# Fitting a minibinder to a metallopeptidase

A histidine sits at the heart of this site, opening the motif that metallopeptidases typically use to hold zinc. The target is a metallopeptidase family protein from Bacillota, possibly a single domain, and the binder has 77 residues. Structures and binding changes here are all computed, not measured.

Target: MITLDEMEAMLNDIAEKLPKEIFKGLNGGIVLLPEFKENPIGRNNDLYILGEYHGGGILGRYITIYYGSFMRVYGHFNKESMREKLAHTLKHEFVHHLESMAGERDLEIEDAKFISDYLKRKDHN

Starting binder: REVYLPPNLPFTDPRLIRIARRLFRFLRREAARGRISPEEIEKIMEAFMEVADLSPEVREKLQRALKNGGDWEELER

Predicted complex (target, then binder):
């Protein structure tokens, strides 16, 4: 299992290799937090939030990555596989950032639709 | 472990195309206002394509649309 400090180093290395242009307007940067975060909609402790994009609030525009969530979902992965998942998560949040700069909340609506569809499947069980 | 749902919902190709159109339109407005250069538009759109998980077919079509000044009709079929 990697430590929080090891994930921070891994995250910094991934971020340095991303195109600089996608950081435009990301004034709060990337924040690595030690805790895990469950999606409160999850019904069997089975929905973890790995990362989030925050835009338009008082704190500005920033990405949060949850170390605890990664350990719960991918904690048994080797270091290289963990790096791939971390990079994928970070890139996903940057797509949210670019859409947010382009002006609208369409991604938030589609995420809500995904959660609604998830709840419908769980209710049939 | 029973089920882990990814908190990062995958982007569909139609969603990514819609994002690309909106981002390109936004960047053109910023360039018209003098806030960025036309070269920055290209760099930002290429950066988007690098971080988005686009199929090779969609990536090629998007690159052609960008070269043609943002004619998106072919991509939306």
């Amino acid at each position: 299992m990697i430590t929080l400090d090891e994930m921070e180093a891994m995250l910094n290395d991934i971020a340095e290799k991303l195109p600089k242009e996608i950081f435009k307007g990301l004034n709060g940067g990337i924040v690595l937090l030690p805790e895990f975060k469950e999606n409160p909609i999850g019904r069997n402790n089975d929905l973890y939030i790995l990362g989030e994009y925050h835009g338009g609030g008082i704190l500005g525009r920033y990405i949060t990555i949850y170390y605890g969530s990664f350990m719960r979902v991918y904690g048994h992965f080797n270091k290289e596989s963990m790096r791939e998942k971390l990079a994928h998560t970070l890139k996903h949040e940057f797509v949210h950032h670019l859409e947010s700069m382009a002006g609208e909340r369409d991604l938030e609506i589609e995420d809500a639709k995904f959660i609604s569809d998830y709840l419908k499947r769980k209710d049939h069980n | 472990r029973e089920v882990y749902l990814p908190p990062n919902l995958p982007f569909t190709d139609p969603r990514l195309i819609r994002i690309a159109r909106r981002l390109f339109r936004f960047l053109r407005r910023e360039a018209a206002r003098g806030r960025i250069s036309p070269e920055e538009i290209e760099k930002i759109m290429e950066a988007f394509m690098e971080v988005a998980d686009l199929s090779p077919e969609v990536r090629e079509k998007l690159q052609r649309a960008l070269k043609n000044g943002g004619d998106w009709e072919e991509l939306e079929r």

That histidine is target H92. The binder meets the site with an opening loop and two helices. Each round mutates the best design so far and is judged against it.

## 1. Positions 44 and 47

The binder's second helix takes I to S at position 44 and A to Y at 47. I44 rests on target E21, A47 on target P19. Are these mutations worth keeping?

Prediction: No; they seem to undermine binding badly. No reliable complex emerges. Tyrosine may be too bulky here, though serine could share the blame.

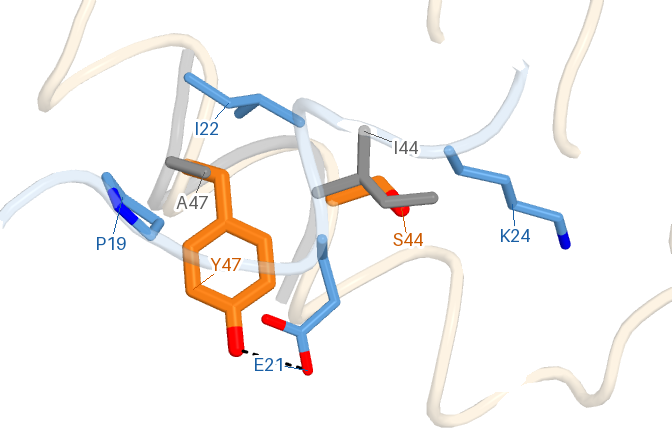
Tyrosine 47 and serine 44 near target P19 and E21, with old side chains gray, new ones orange and target residues blue. These views use one predicted model apiece and draw its polar contacts as dashes; the text follows the consensus of the predictions, so the two can differ.

## 2. Positions 23 and 47

We try L to Y at position 23 and A to G at 47. First-helix L23 contacts target L98 and A102; A47 meets target P19. Which way does binding move?

Prediction: Sharply downward. Y23 keeps both partners and G47 grazes target P19 and I22, but the binder shifts and its K43 leaves target E21. Either mutation could be responsible.

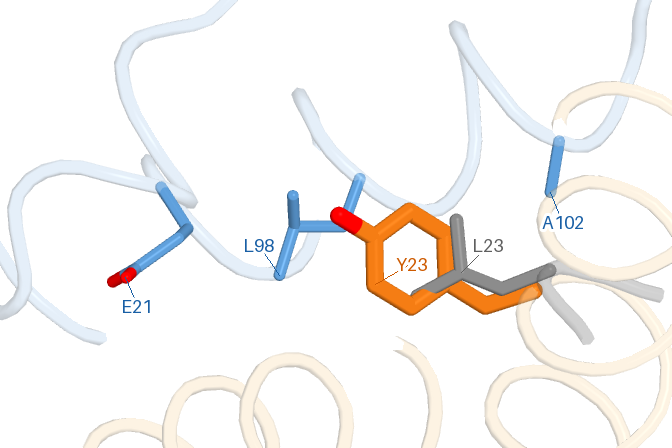
Tyrosine 23 with target L98 and A102.

## 3. Positions 7 and 29

Next come P to I at position 7 and R to H at 29. Loop residue P7 lies against target Y48, I49 and L50; R29 has no lasting partner. Does this hurt binding?

Prediction: No, it is essentially unchanged. I7 only brushes target N39 and H29 stays free, suggesting proline's contacts are dispensable.

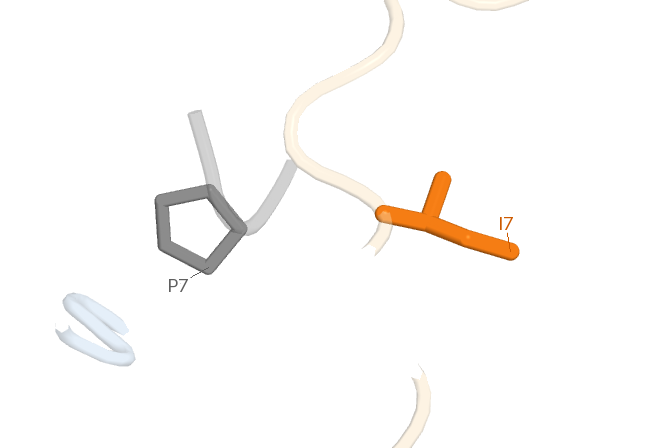
P to I at position 7, with the old binder overlaid on the new pose.

## 4. Positions 1 and 47

This round makes R to L at position 1, which has no stable contact, and A to I at 47, against target P19. Is binding kept, gained or lost?

Prediction: Likely lost, by a wide margin. L1 stays free while I47 reaches target P19 and I22. Binder K43 gains a salt bridge to target E21, but binder E50 leaves P19. Extra bulk may be wedging the helix aside.

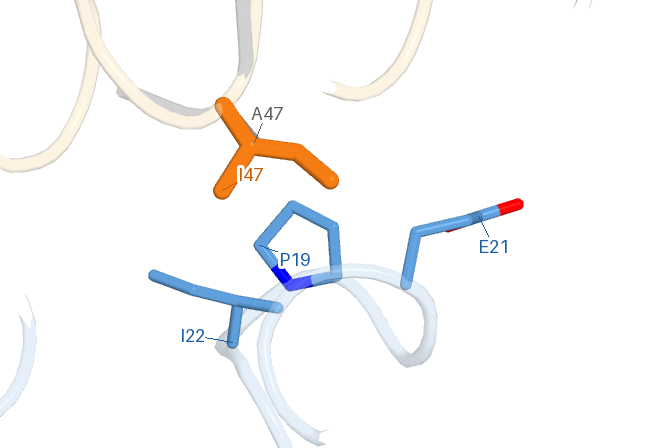
Isoleucine 47 with target P19, E21 and I22.

## 5. Positions 7 and 26

We make P to S at position 7, against target Y48 through L50, and F to Y at 26, against target M101 and A102. Is the interaction likely to suffer?

Prediction: No, it should actually improve, and both mutations carry forward. Y26 keeps the same partners. S7 contacts target N39 and L47 and hydrogen-bonds to target Y48's backbone through both backbone and side chain. Binder L5 also bonds to that backbone, while binder P6 settles on target L50 and V73. Serine supplies donors that proline lacks, a plausible explanation, though Y26 may contribute.

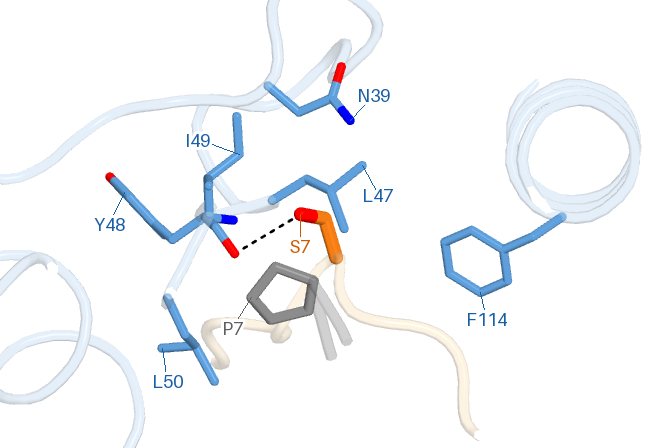
Serine 7 with target N39, L47 and Y48.

## 6. Positions 11 and 12

The loop takes F to L at position 11 and T to Y at 12. F11 covers target H92, V95 and H96; T12 has no regular partner. Should these go forward?

Prediction: No; they seem to weaken binding severely. L11 misses H96 and Y12 finds nothing. The binder shifts, losing L5's backbone bonds and Y4's contact with target R72. Phenylalanine's flat ring may suit the histidines better.

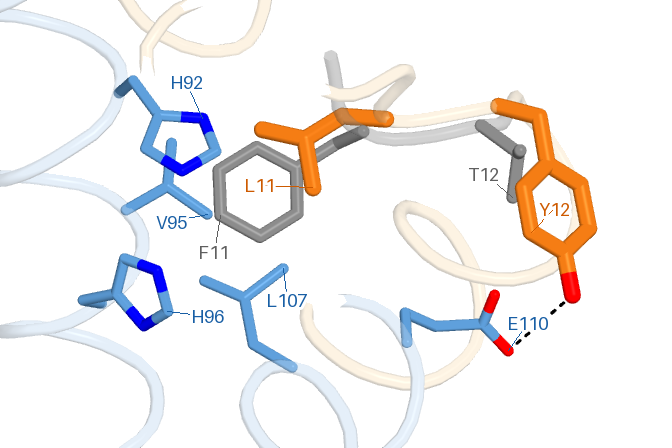
Leucine 11 and tyrosine 12 near target H92, V95 and H96.

## 7. Positions 5 and 50

Here are L to I at position 5 and E to D at 50. L5's backbone bonds to target D46 and Y48; second-helix E50 touches target P19. Where does binding go?

Prediction: Nowhere; it stays about flat. I5 keeps both bonds and adds contact with target D46 and L47; D50 still meets P19. Backbone bonds can survive a side-chain swap.

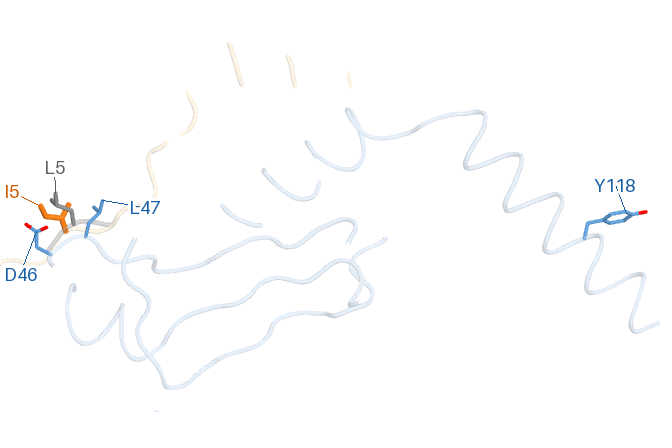
Isoleucine 5 with target D46 and L47.

## 8. Positions 8 and 50

We try N to D at position 8 and E to M at 50. N8 hydrogen-bonds to target E93 and the backbone of target L50 and G51; E50 touches target P19. Is binding harmed?

Prediction: No, it hardly changes. M50 retains P19, while D8 loses those bonds and puts negative charge beside E93. The contacts don't explain this tolerance.

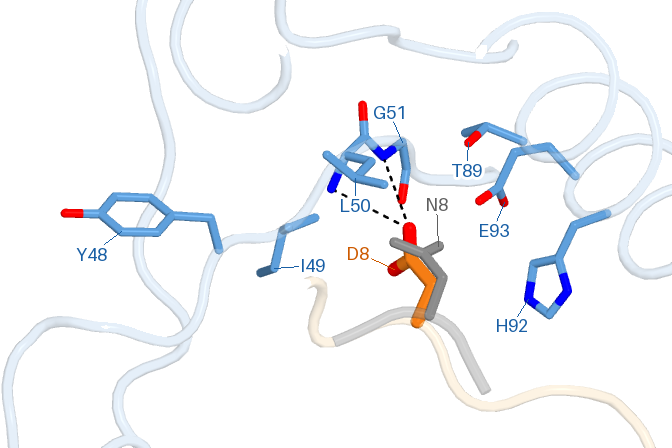
Aspartate 8 near target L50, G51 and E93.

## 9. Positions 3 and 47

The mutations are V to H at position 3, which grazes target D46, and A to G at 47, against target P19. Should we expect binding to hold, rise or fall?

Prediction: Likely to rise, so both join the best design so far. H3 still grazes D46, G47 skims target P19 and I22, and binder V51 gains target F94. Glycine may let the helix settle, though H3 could matter too. Its success here casts suspicion on Y23 in round 2.

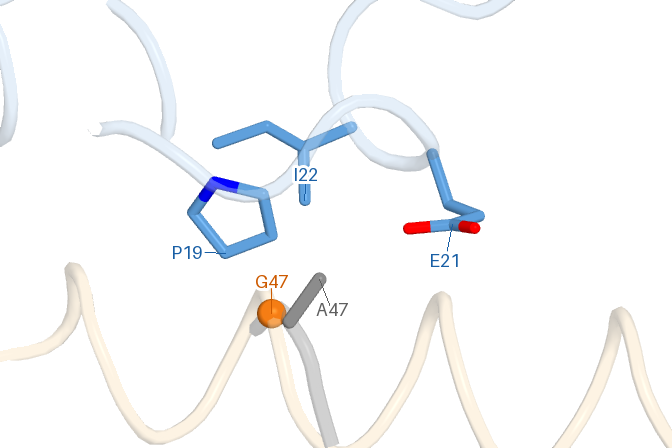
Glycine 47 with target P19 and I22.

## 10. Positions 6 and 48

We make P to Y at position 6, against target L50 and V73, and F to I at 48, against target L98. Is this likely to hurt?

Prediction: Yes, it probably does. Y6 keeps only L50; I48 holds L98, but binder V51 loses target F94. Thinner hydrophobic packing at either spot could explain it.

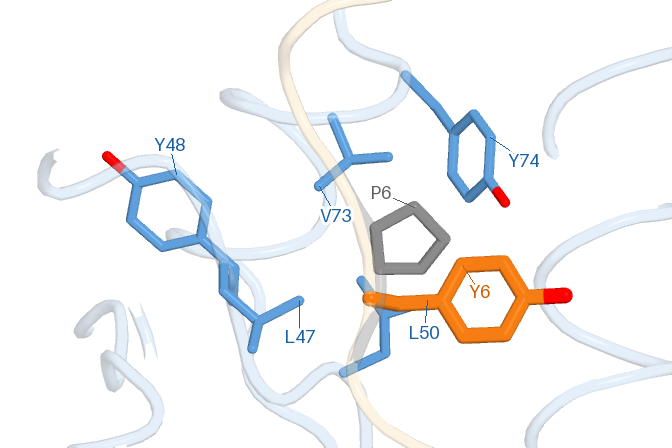
Tyrosine 6 near target L50 and V73.

## 11. Positions 4 and 5

The loop gets Y to F at position 4 and L to S at 5. Y4 contacts target D46, Y48, R72 and V73; L5's backbone bonds to D46 and Y48. Are these worth adopting?

Prediction: Optional; binding seems unaffected. The binder shifts, and F4 only skims target D46 through Y48. S5 bonds to the backbone of target Y48 and L50 and contacts I49 and L50, perhaps compensating.

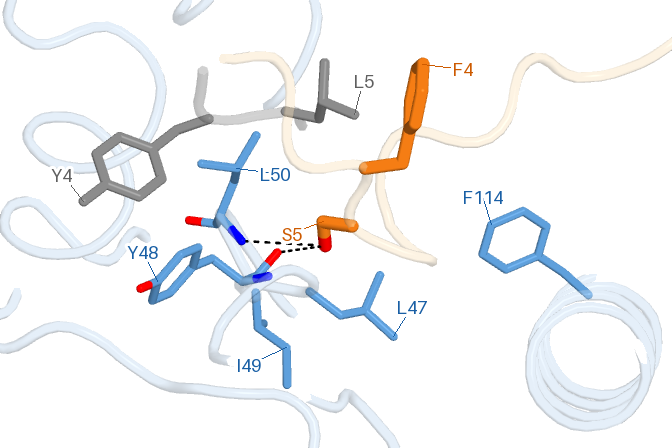
Phenylalanine 4 and serine 5 near target L47 through L50, with the old binder overlaid on the new pose.

## 12. Positions 5 and 44

Now L to S at position 5 accompanies I to L at 44. L5 bonds to the backbone of target D46 and Y48; I44 touches target E21. Which direction does binding take?

Prediction: Neither; it stays roughly level. In a shifted pose, S5 just brushes target G51 while L44 adds target K24 and M101. Binder L23 and V51 lose target L98 and F94, respectively. Gains may offset losses.

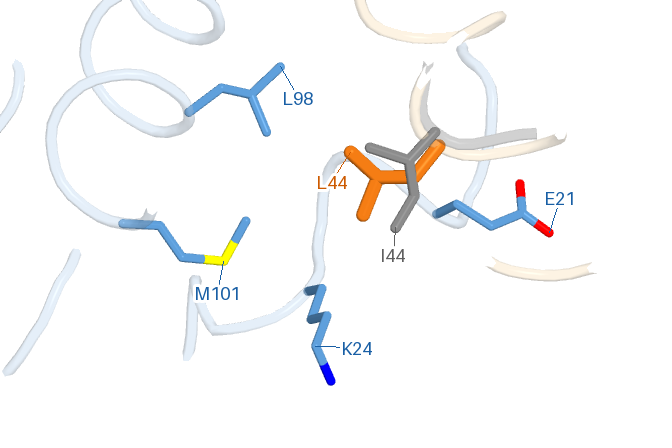
Leucine 44 with target E21, K24 and M101.

## 13. Positions 43 and 50

We try K to E at position 43, against target E21, and E to Q at 50, against target P19. Does binding suffer?

Prediction: No, it is much the same. Both keep their partners, and binder V51 trades target F94 for I22. E43 faces a like charge, perhaps softened by surrounding water.

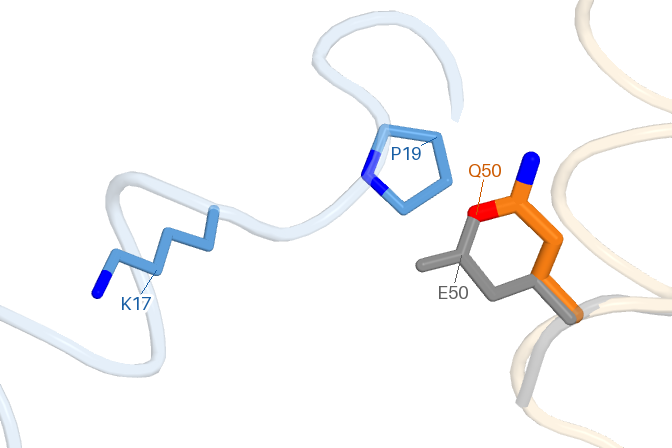
Glutamine 50 with target K17 and P19.

## 14. Positions 19 and 22

The first helix takes I to A at position 19, against target E99, and R to H at 22, which grazes target A102. Will binding be kept, gained or lost?

Prediction: Likely to lose ground. A19 still touches E99, and H22 hydrogen-bonds to target D106. That bond may not repay the loss of isoleucine's bulk or arginine's charge.

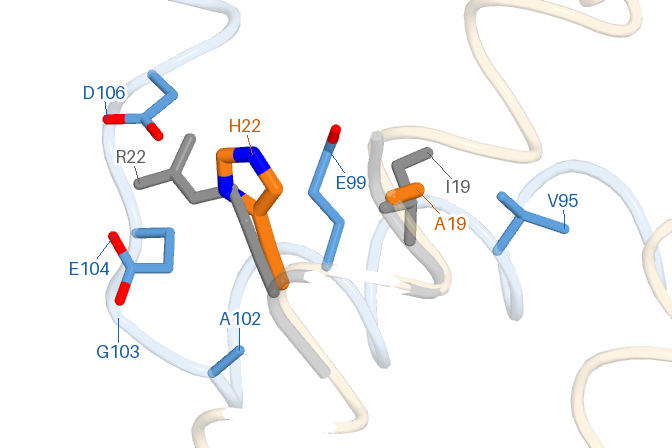
Alanine 19 and histidine 22 near target E99, A102 and D106.

## 15. Positions 11 and 52

Next are F to W at position 11, over target H92, V95 and H96, and A to R at 52, which brushes V95. Is the interaction likely to be hurt?

Prediction: Yes, probably severely. No dependable pose appears. Either larger side chain could crowd the surface around V95.

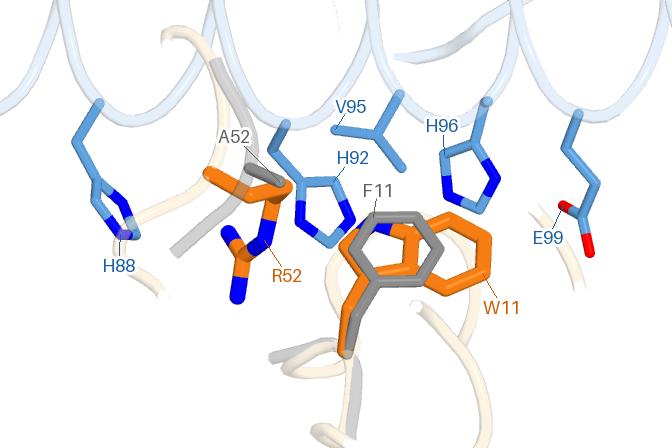
Tryptophan 11 and arginine 52 near target H92, V95 and H96, overlaid on the earlier pose.

## 16. Positions 19 and 51

We make I to L at position 19, against target E99, and V to L at 51, against target K91 and F94. Should we keep them?

Prediction: No; they seem to reduce binding. L19 retains E99, and L51 adds target I22 and L98. The extra contacts don't explain the decline; either leucine may fit awkwardly.

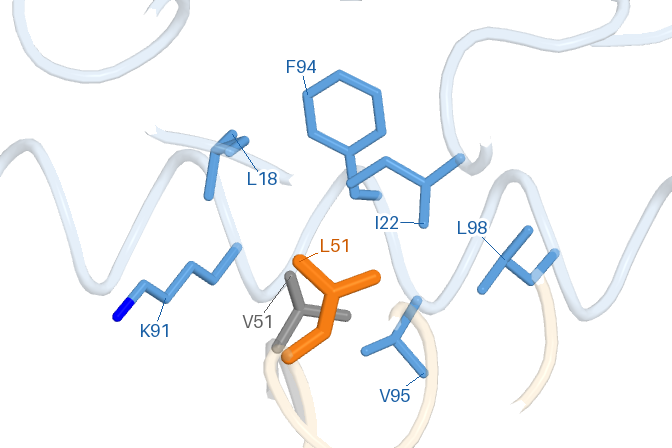
Leucine 51 with target I22, K91, F94 and L98.

## 17. Positions 4 and 6

We pair Y to F at position 4 with P to S at 6. Y4 contacts target D46, Y48, R72 and V73; P6 meets target L50 and V73. How does binding move?

Prediction: It stays about flat. F4 gives up D46 and S6 gives up V73. Neither tyrosine's hydroxyl nor proline's ring appears essential.

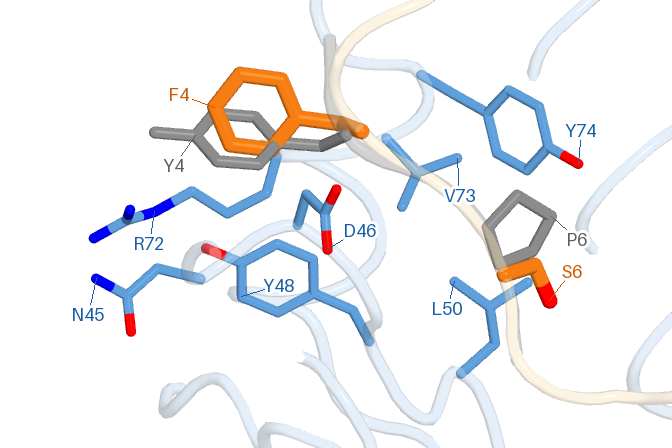
Phenylalanine 4 and serine 6 near target Y48, L50, R72 and V73.

## 18. Positions 11 and 51

We try F to Q at position 11, over target H92, V95 and H96, and V to E at 51, against target K91 and F94. Does this hurt binding?

Prediction: Yes, greatly. No trustworthy pose is found. Both mutations put polar groups into hydrophobic contacts, where shedding water is probably costly.

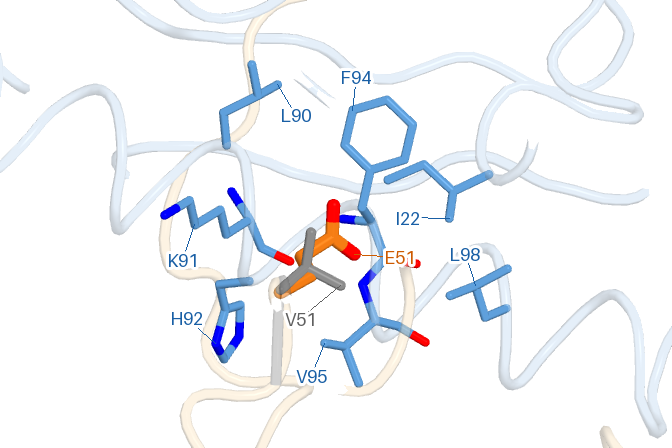
Glutamate 51 near target K91 and F94, overlaid on the earlier pose.

## 19. Positions 11 and 48

Here F to W at position 11 joins F to G at 48. F11 covers target H92, V95 and H96; F48 contacts target L98. Is binding expected to hold, rise or fall?

Prediction: Likely to fall steeply. The complex cannot be placed with confidence. Tryptophan may be oversized, while glycine removes a hydrophobic contact and could loosen the helix.

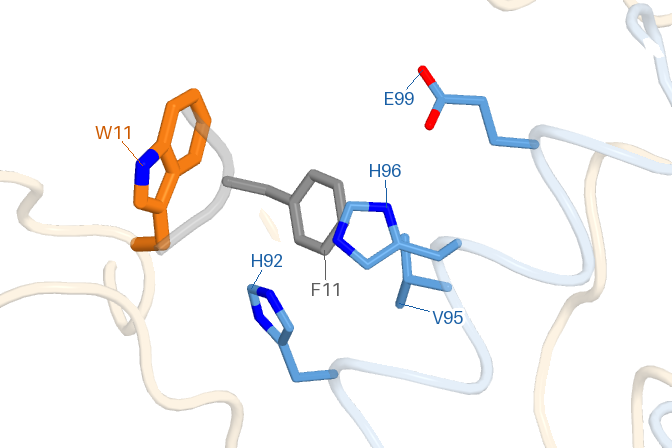
Tryptophan 11 near target H92, V95 and H96, overlaid on the earlier pose.

## What this target wants

The best design overall comes from round 9 and carries H3, S7, Y26 and G47. It has a confidently modelled interface and is predicted to bind better than the start.

Final binder: REHYLPSNLPFTDPRLIRIARRLFRYLRREAARGRISPEEIEKIMEGFMEVADLSPEVREKLQRALKNGGDWEELER

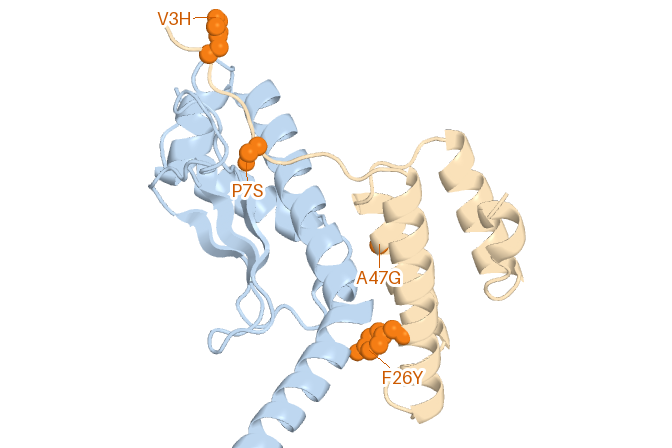
The final complex, target pale blue and binder pale orange, with changed side chains as orange spheres.

Mutations always came in pairs, so individual preferences are inferences. The predictions most consistently favor phenylalanine at binder position 11, over target H92, V95 and H96: every variant replacing it fares far worse. They also favor a loop that hydrogen-bonds to the target backbone around Y48, with serine at binder position 7.

Along the binder's helices, they favor hydrophobic I19, L23, F48 and V51 against the target helix spanning K91 to A102, an aromatic ring at 26, and a tiny residue at 47, facing target P19. Binder positions 4, 5, 43 and 50 look more forgiving. The changes to avoid, by these predictions, are added bulk at 47, a smaller side chain at 48, and larger or charged residues at 51.